Designing a nanobody against the Rho-binding antiterminator

The target is the Rho-binding antiterminator of Alteromonas sp. 5E99-2, or possibly one domain of it: MISCSDYDYIELVCLYKMTVELHFEGFSIIGVAHDTKRNSELLEGIQLIIEDDVQWYPLDTLLAMTAITKNTFFQHLEFSH

The starting binder is a nanobody of 118 residues: QVQLVEYGGGSVQAGGYLRLSCVASGSKVRYSPLGWYRQAPGKERELVASIGYTGWPSYADSVKGRFTISRDNAKNTVYLQMNSLKPEDTAVYYCAAQGPIPNIPDYWGQGTQVTVSS

This is the structural model for those sequences.
């Protein structure tokens, strides 16, 4: 599970509706951070808006996140699990 | 409107090298992760390497240390440098642009043949 301090950055990108690239094993995706949500299996995830559609991605396999939106909080984060 | 065009395929001897390039065009793929898949005769198409818009790469275990993926966002072009080629690398190589669903590309190129002879 992602650490509490790492989770704060997930909430922050959702709060500010930042455009981010999420990095998973073998897969990356760019979208506007929207919200956090548990799926039907109670797994925590992040929702991105991509071309006006909402897509859900699991946090437990998220390796890293890169900010596209310029900001003062971070540019690139690698997550500890 | 989306086009992916591969270049650089050919025949080489084992131990040789090739560099593939793929030019992606169309606004829908400007920010897409780009990747290379390959398909050998009688086998399923497999991911070789992928790279995110911000330059985060991933590689299949069979090519780690031998292949390097890179991209030039100004040209929306992805490259695959293939070193230390083996006969097992013989396949049609496809450029692909990733969509929102993990590991299911939305767009494919026509493919380019790579043949490695012993």
């Amino acid at each position: 599970m992602i650490s509490c301090s790492d989770y704060d950055y997930i909430e922050l990108v959702c709060l500010y509706k930042m455009t981010v690239e999420l990095h998973f094993e073998g897969f990356s995706i760019i979208g506007v951070a929207h919200d956090t949500k548990r799926n039907s299996e109670l797994l925590e995830g992040i929702q991105l808006i991509i071309e006006d559609d909402v897509q859900w991605y699991p946090l437990d396999t998220l390796l890293a996140m890169t900010a596209i939106t310029k900001n003062t909080f971070f540019q690139h984060l690698e997550f500890s699990h | 409107q989306v086009q992916l065009v591969e270049y650089g395929g050919g025949s080489v001897q084992a131990g040789g090298y090739l560099r593939l390039s793929c030019v992606a065009s169309g606004s829908k793929v400007r920010y897409s992760p780009l990747g290379w898949y390959r398909q050998a005769p009688g086998k399923e198409r497999e991911l070789v390497a992928s790279i995110g818009y911000t330059g985060w790469p991933s590689y299949a275990d069979s090519v780690k240390g031998r292949f390097t993926i890179s991209r030039d966002n100004a040209k929306n072009t992805v490259y695959l440098q293939m070193n230390s080629l083996k006969p097992e690398d013989t396949a049609v190589y496809y450029c692909a642009a990733q969509g929102p669903i993990p590991n299911i590309p939305d767009y494919w190129g026509q493919g380019t043949q790579v043949t490695v002879s012993s």

The site lies mostly on the target's strands, along with a loop containing G26. From the binder's CDR1, P33 rests on target S28. In CDR2, Y53 and T54 make backbone hydrogen bonds to target E21, W56 lies over target H23, A64, H76 and E78, and S58 hydrogen-bonds to the backbone of target G26. In CDR3, Q98 and P102 touch target F27, while P100 meets target Q55 and Y57. Numbering runs sequentially along each chain and follows no antibody scheme.

Every structure and outcome here is a computational prediction, and none is measured. Each variant is built on the best design so far, called the working design, and is compared with it.

Problem: Is P33E, in CDR1, predicted to favour binding or disfavour it?

Solution: It favours binding in the model. Proline touches only target S28. Glutamate keeps that contact, reaches target F27 and hydrogen-bonds to the S28 backbone, while binder W56 gains a contact with target L63. The benefit may come from these additions or from relieving the loop of a rigid proline. P33E enters the working design.

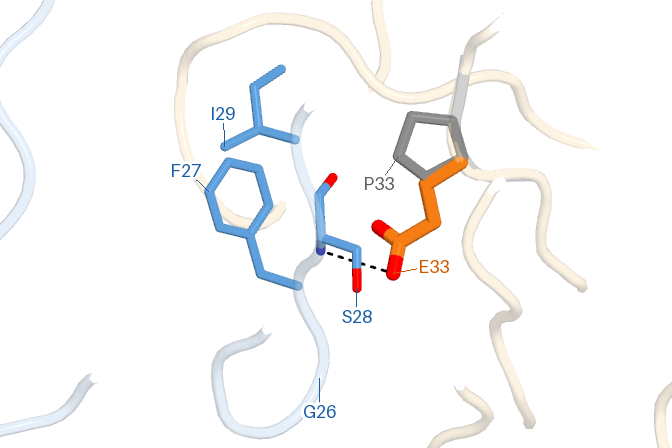
P33E beside target G26, F27, S28 and I29, with the old side chain in gray, the new one in orange and target residues in blue. Throughout, dashed lines are the polar contacts of just the one model drawn; the discussion ignores those that don't recur across predictions.

Problem: Do G52F in CDR2 and P100M in CDR3 together reduce the binder's predicted hold on the target?

Solution: Yes, the predicted hold is greatly reduced, and the model cannot place the binder reliably. Binder G52 only grazes target E21 and S28, whereas P100 rests on target Q55 and makes a backbone hydrogen bond to target Y57. A phenyl ring may not fit where glycine sits, or methionine may loosen a loop that proline stiffens, but the two effects cannot be separated. Neither mutation is kept.

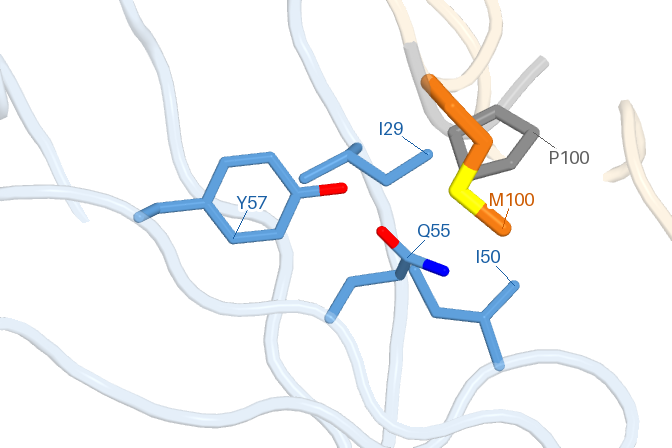
P100M beside target I29, I50, Q55 and Y57.

Problem: Does W56F, in CDR2, reduce the binder's computed affinity?

Solution: Yes, computed affinity falls. Phenylalanine still covers target H23, A64 and H76, but lacks tryptophan's contacts with target L63 and E78. The shorter reach of the ring plausibly carries a cost in this particular design, so W56 stays.

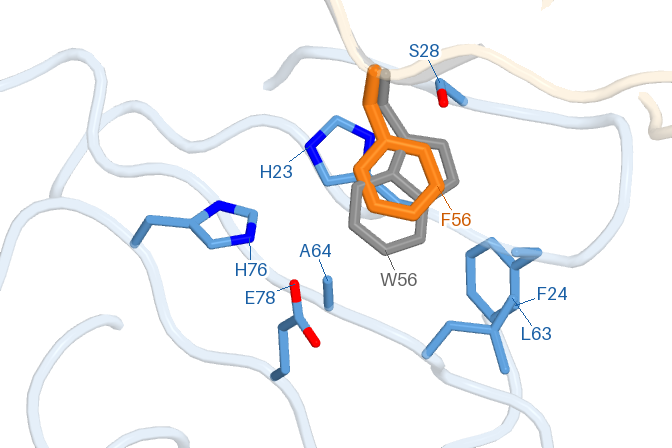
W56F among target H23, L63, A64, H76 and E78.

Problem: Does Y53I, in CDR2, favour or disfavour binding in the model?

Solution: It strongly disfavours modelled binding, leaving no dependable arrangement of the complex. Tyrosine lies against target I30 while making a backbone hydrogen bond to target E21. Isoleucine is hydrophobic too, but it branches next to the backbone and has no flat ring, so it may fit poorly against I30 and disturb that bond. The working design keeps Y53.

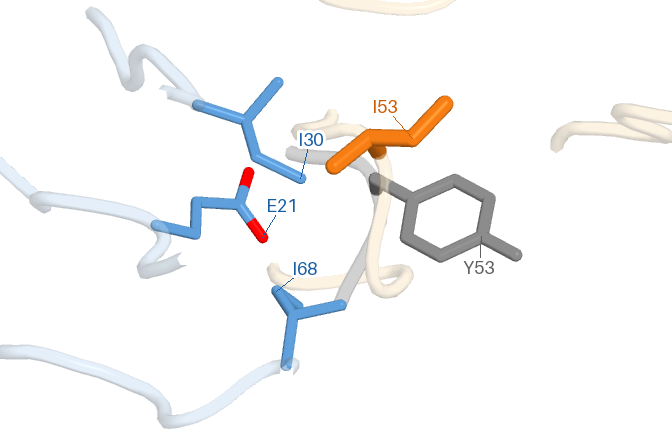
Y53I beside target E21, I30 and I68.

Problem: Is W56Y expected to reduce how well the binder holds onto the target?

Solution: Yes, the expected hold is much weaker, and no trustworthy pose emerges. Tryptophan spans target H23, L63, A64, H76 and E78, while tyrosine offers a smaller ring tipped with a hydroxyl. Lost coverage may contribute, but the contacts do not explain why tyrosine fares so much worse than phenylalanine here. The mutation is dropped.

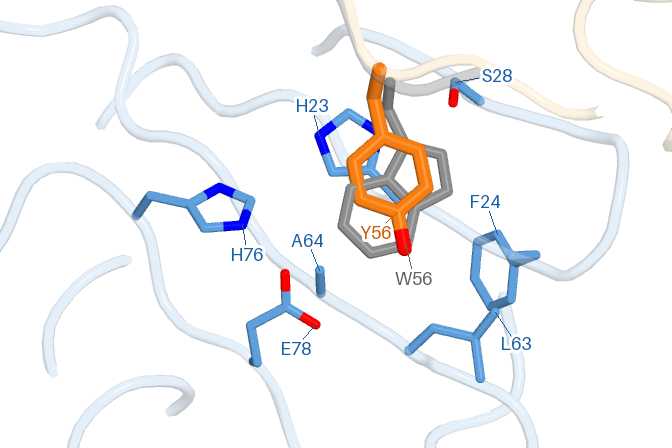
W56Y among target H23, L63, A64, H76 and E78.

Problem: Does T54Y, in CDR2, reduce predicted affinity?

Solution: Yes, predicted affinity drops sharply, and the binder's position becomes uncertain. Threonine nestles against target E21 and T66, and hydrogen-bonds to E21 through both backbone and side chain. Tyrosine also has a hydroxyl, but carries it at the far end of a bulky ring, probably too far out to serve the same purpose. T54 stays.

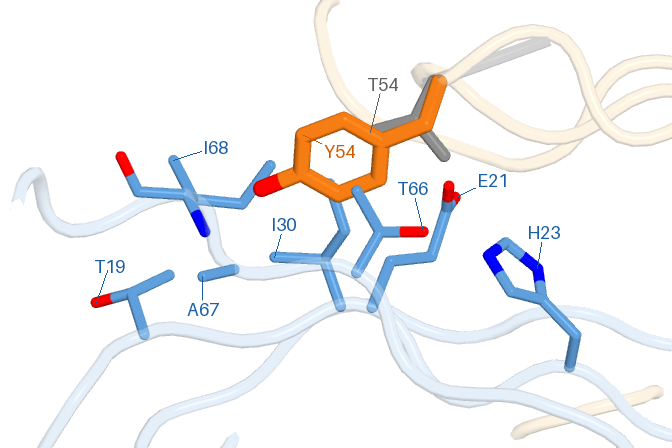
T54Y, laid onto the earlier design's pose, near target E21, H23, T66 and I68.

Problem: Is P102L, in CDR3, predicted to favour binding or disfavour it?

Solution: It disfavours predicted binding by a wide margin, and the model finds no convincing complex. Proline sits against the ring of target F27. Leucine could supply a hydrophobic surface as well, which suggests that proline's compact shape or its restraint on the loop is what matters. P102 is retained.

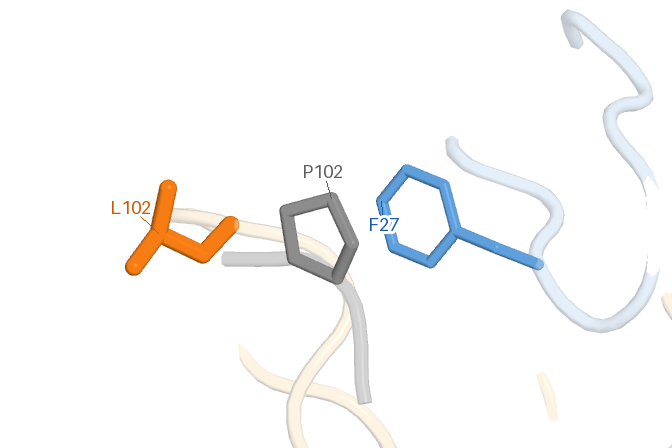
P102L, laid onto the earlier design's pose, beside target F27.

Problem: Does E33L, in CDR1, loosen the modelled hold on the target?

Solution: Yes, the modelled hold is reduced. Leucine keeps glutamate's contact with target F27, but neither touches target S28 nor bonds to its backbone. Binder W56 also loses target L63. A branched, greasy side chain seems ill suited to settling beside the small, polar S28, and the variant is set aside.

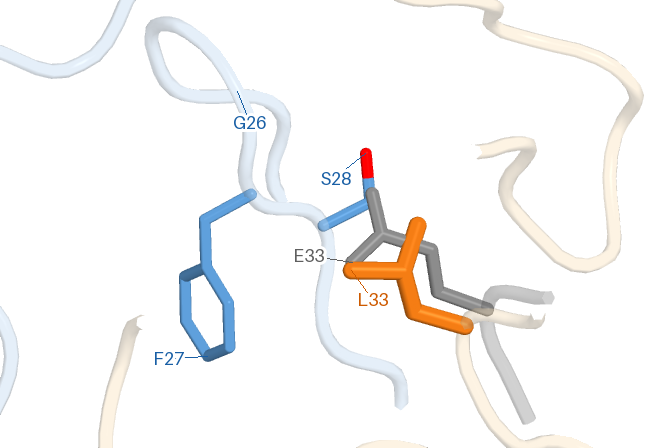
E33L beside target G26, F27 and S28.

Problem: Does T54V reduce the binder's expected affinity?

Solution: Yes, expected affinity is far lower, with no reliable placement of the binder. Valine has nearly the shape of threonine, with a methyl group in place of the hydroxyl. It could in principle fill the same space against target E21 and T66, but its side chain cannot hydrogen-bond to the E21 carboxylate. This points to the hydroxyl as an important feature of T54, which stays.

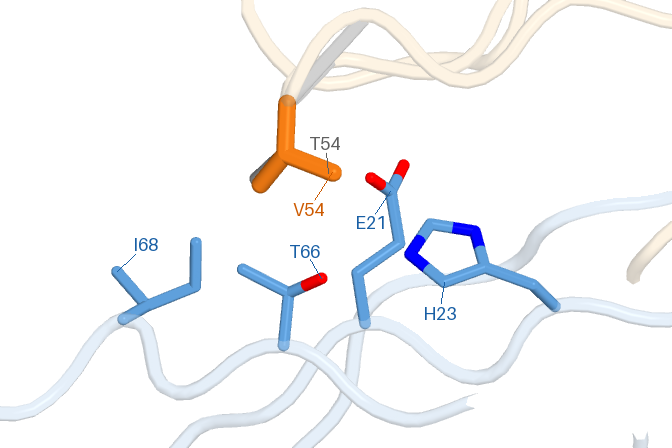
T54V, laid onto the earlier design's pose, near target E21, H23, T66 and I68.

Problem: Does S58Y, in CDR2, favour or disfavour computed binding?

Solution: It favours computed binding. Serine hydrogen-bonds to the backbone of target G26, and tyrosine gives up that bond to lie against target E25 and G26. Because glycine has no side chain, it leaves the loop's backbone open to a flat ring, which may account for the gain in this setting. S58Y joins P33E in the working design.

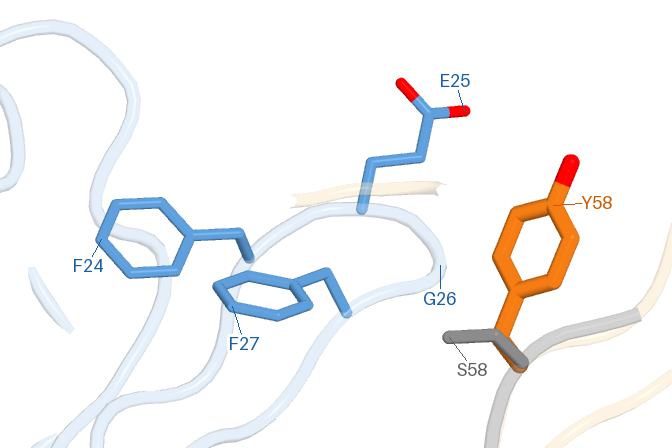
S58Y beside target F24, E25, G26 and F27.

Problem: Do E33A and W56F together reduce how well the binder is predicted to hold on?

Solution: No, the predicted hold becomes much firmer. Alanine touches only target S28, giving up glutamate's hydrogen bond and its contact with target F27. Phenylalanine keeps target H23, A64 and H76 but loses L63 and E78. The gains appear elsewhere, as binder S50 and Q98 now hydrogen-bond to the backbone of target G26, and binder T54 to target T66.

Less bulk may let the surrounding residues settle into better bonding positions. Since W56F alone was unfavourable, the benefit seems to depend on E33A, either by itself or in combination. The working design now carries A33, F56 and Y58.

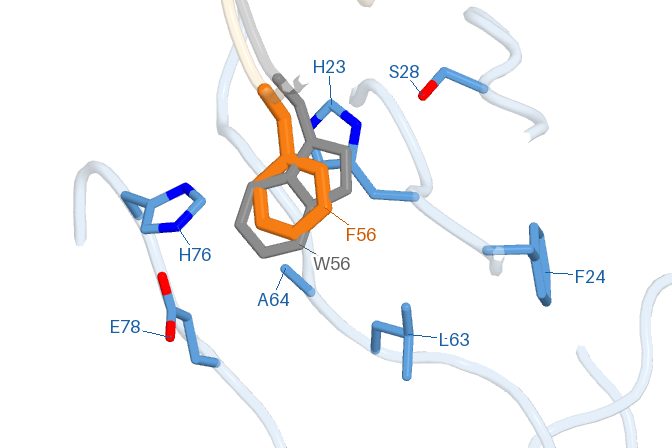
W56F among target H23, S28, L63, A64, H76 and E78.

Problem: Does G52S, in CDR2, reduce modelled affinity?

Solution: Yes, modelled affinity is lower. Where glycine only brushes target E21 and S28, serine forms a hydrogen bond to E21. However, binder S50 loses its bond to target G26, and binder T54 loses its bonds to target H23 and T66. Even a small side chain here appears to push its neighbours out of position, so G52 stays.

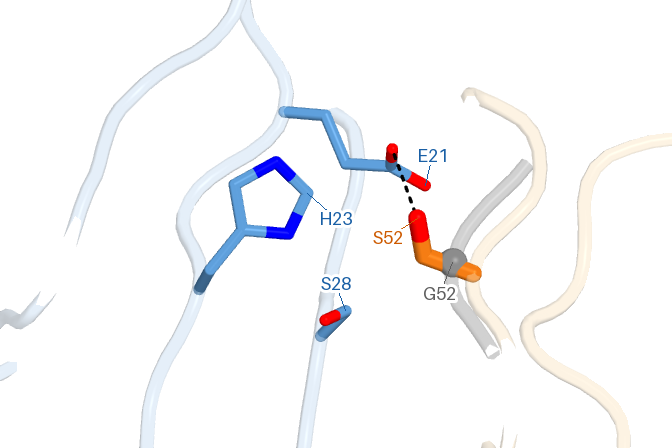
G52S beside target E21, H23 and S28.

Problem: Are Y58K in CDR2 and P102I in CDR3 together predicted to favour binding or disfavour it?

Solution: They heavily disfavour predicted binding, and the model settles on no credible pose. In the working design, Y58 lies on target E25 and G26, and P102 touches target F27 and Y57. Lysine replaces a flat ring with a flexible charged chain, and isoleucine removes proline's restraint. The earlier P102L result makes the lost proline a reasonable suspect, though this pair cannot assign the blame. Both mutations are discarded.

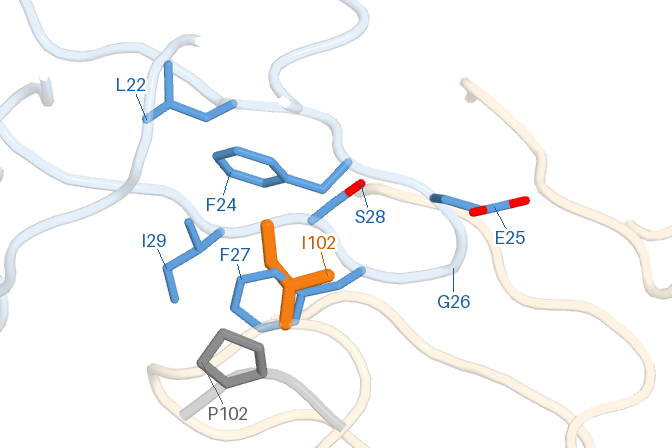
P102I, laid onto the earlier design's pose, near target E25, G26, F27, S28 and I29.

Problem: Does T54N weaken the computed hold on the target?

Solution: Yes, the computed hold is far weaker, and the complex has no well-defined arrangement. Threonine now hydrogen-bonds to target E21, H23 and T66 while fitting against E21 and T66. Asparagine is polar, but its amide reaches farther and bonds in different directions. Polarity alone is apparently not enough, and T54 remains.

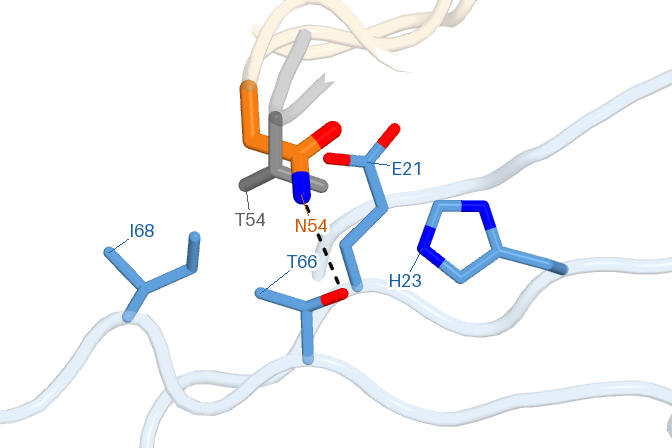
T54N among target E21, H23, T66 and I68.

Problem: Do F56Y and P100K together reduce the binder's predicted affinity?

Solution: No, they leave predicted affinity about as it is. Tyrosine covers target H23, A64 and H76, just as phenylalanine does. Lysine keeps proline's contact with target Q55 and the backbone hydrogen bond to target Y57, and adds a contact with target I50 and salt bridges to target E51 and D53. Meanwhile, binder T54 loses its bond to target T66, and binder P102 parts from target Y57.

Gains and losses may cancel, and exposed salt bridges often add little because water competes for the charges. Tyrosine at binder position 56 is tolerated here despite its earlier result, so its effect seems to depend on the rest of the design. Neither mutation is carried forward.

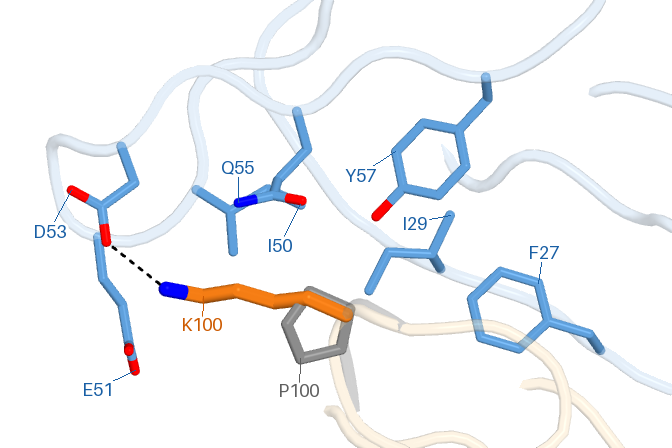
P100K beside target I50, E51, D53, Q55 and Y57.

Problem: Does F56W favour or disfavour binding in the model?

Solution: Neither, it seems, as modelled binding is about the same. Tryptophan keeps target H23, A64 and H76 and adds E78, while binder T54 loses its hydrogen bond to target H23. This variant also differs only by E33A from the earlier design with E33, W56 and Y58, so alanine appears to account for most of the large gain over that design. F56 stays in the working design.

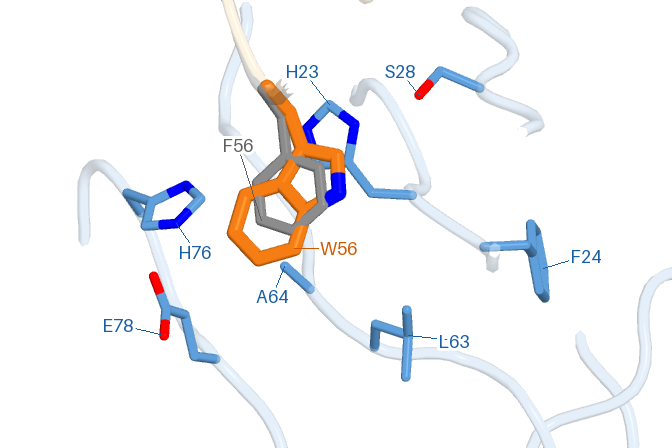
F56W among target H23, A64, H76 and E78.

Problem: Do Y53F and Y58S, both in CDR2, reduce the expected hold on the target?

Solution: No, the expected hold is essentially unaffected. Phenylalanine preserves the contact with target I30 and the backbone hydrogen bond to target E21, suggesting that the hydroxyl of binder Y53 is dispensable. Serine replaces the ring's packing against target E25 and G26 with hydrogen bonds to E25 and the G26 backbone. Either way of meeting that loop may serve in this design, although the two mutations could also offset each other. The working design is unchanged.

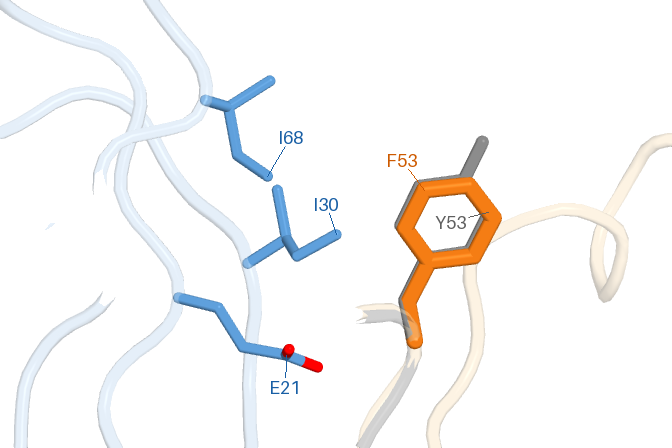
Y53F beside target E21, I30 and I68.

Problem: Does Q98S, in CDR3, reduce computed affinity?

Solution: Yes, computed affinity declines. Glutamine touches target F27 and hydrogen-bonds to the backbone of target G26 and S28. Serine keeps only the F27 contact, probably because it is too short to reach those backbone groups. Binder S50 also loses its bond to target G26, and binder T54 its bond to target H23. Q98 is kept.

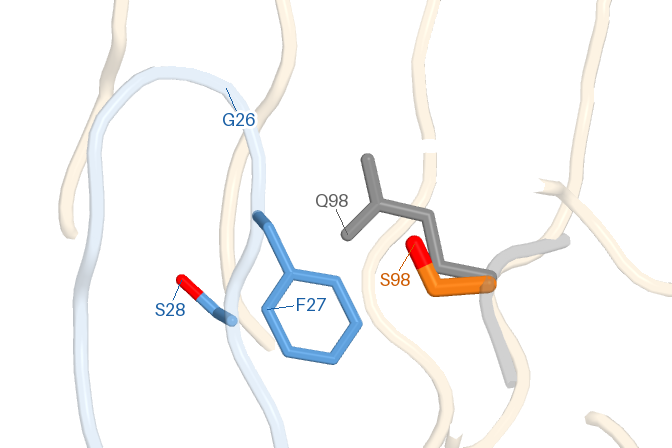
Q98S beside target G26, F27 and S28.

The best design overall carries P33A, W56F and S58Y relative to the start. It is predicted to bind far better than the starting nanobody, and its interface is modelled with confidence.

Its sequence is: QVQLVEYGGGSVQAGGYLRLSCVASGSKVRYSALGWYRQAPGKERELVASIGYTGFPYYADSVKGRFTISRDNAKNTVYLQMNSLKPEDTAVYYCAAQGPIPNIPDYWGQGTQVTVSS

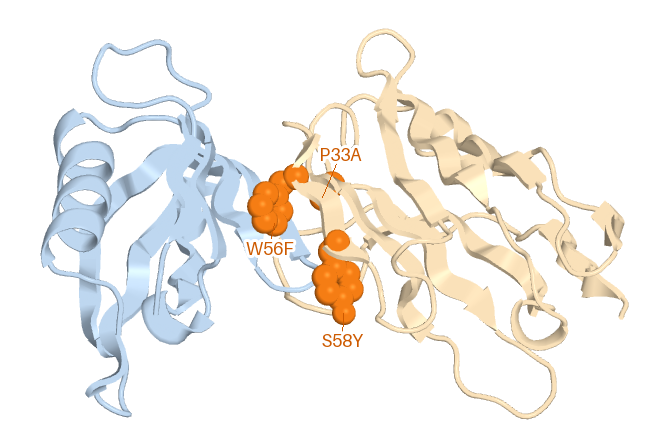
The whole final complex, with the target in pale blue, the binder in pale orange and the side chains that differ from the start as orange spheres.

The predictions favour a binder anchored by CDR2 around target E21. Binder position 54 calls for threonine, which bonds to target E21, H23 and T66, and for which valine, asparagine and tyrosine are all poor substitutes. Binder position 53 prefers an aromatic ring against target I30, and position 52 is best left as glycine. At binder position 56, phenylalanine and tryptophan serve about equally over target H23, A64 and H76 once A33 is present, while tyrosine is less dependable.

Along target E25 to S28, the predictions favour a small alanine at binder position 33, with binder S50 and Q98 hydrogen-bonding to the target backbone and framework L47 resting against target G26. Tyrosine suits binder position 58, though serine may also serve. In CDR3, proline is preferred at position 102 against target F27 and Y57. Proline also suits binder position 100, where lysine's salt bridges bring no evident net gain in the pairing tried.

The changes to avoid, by these predictions, are added bulk at binder position 52, branched aliphatic side chains at 33, 53 and 102, replacement of T54, and shortening of Q98. A new contact is worth most when the hydrogen bonds around it survive.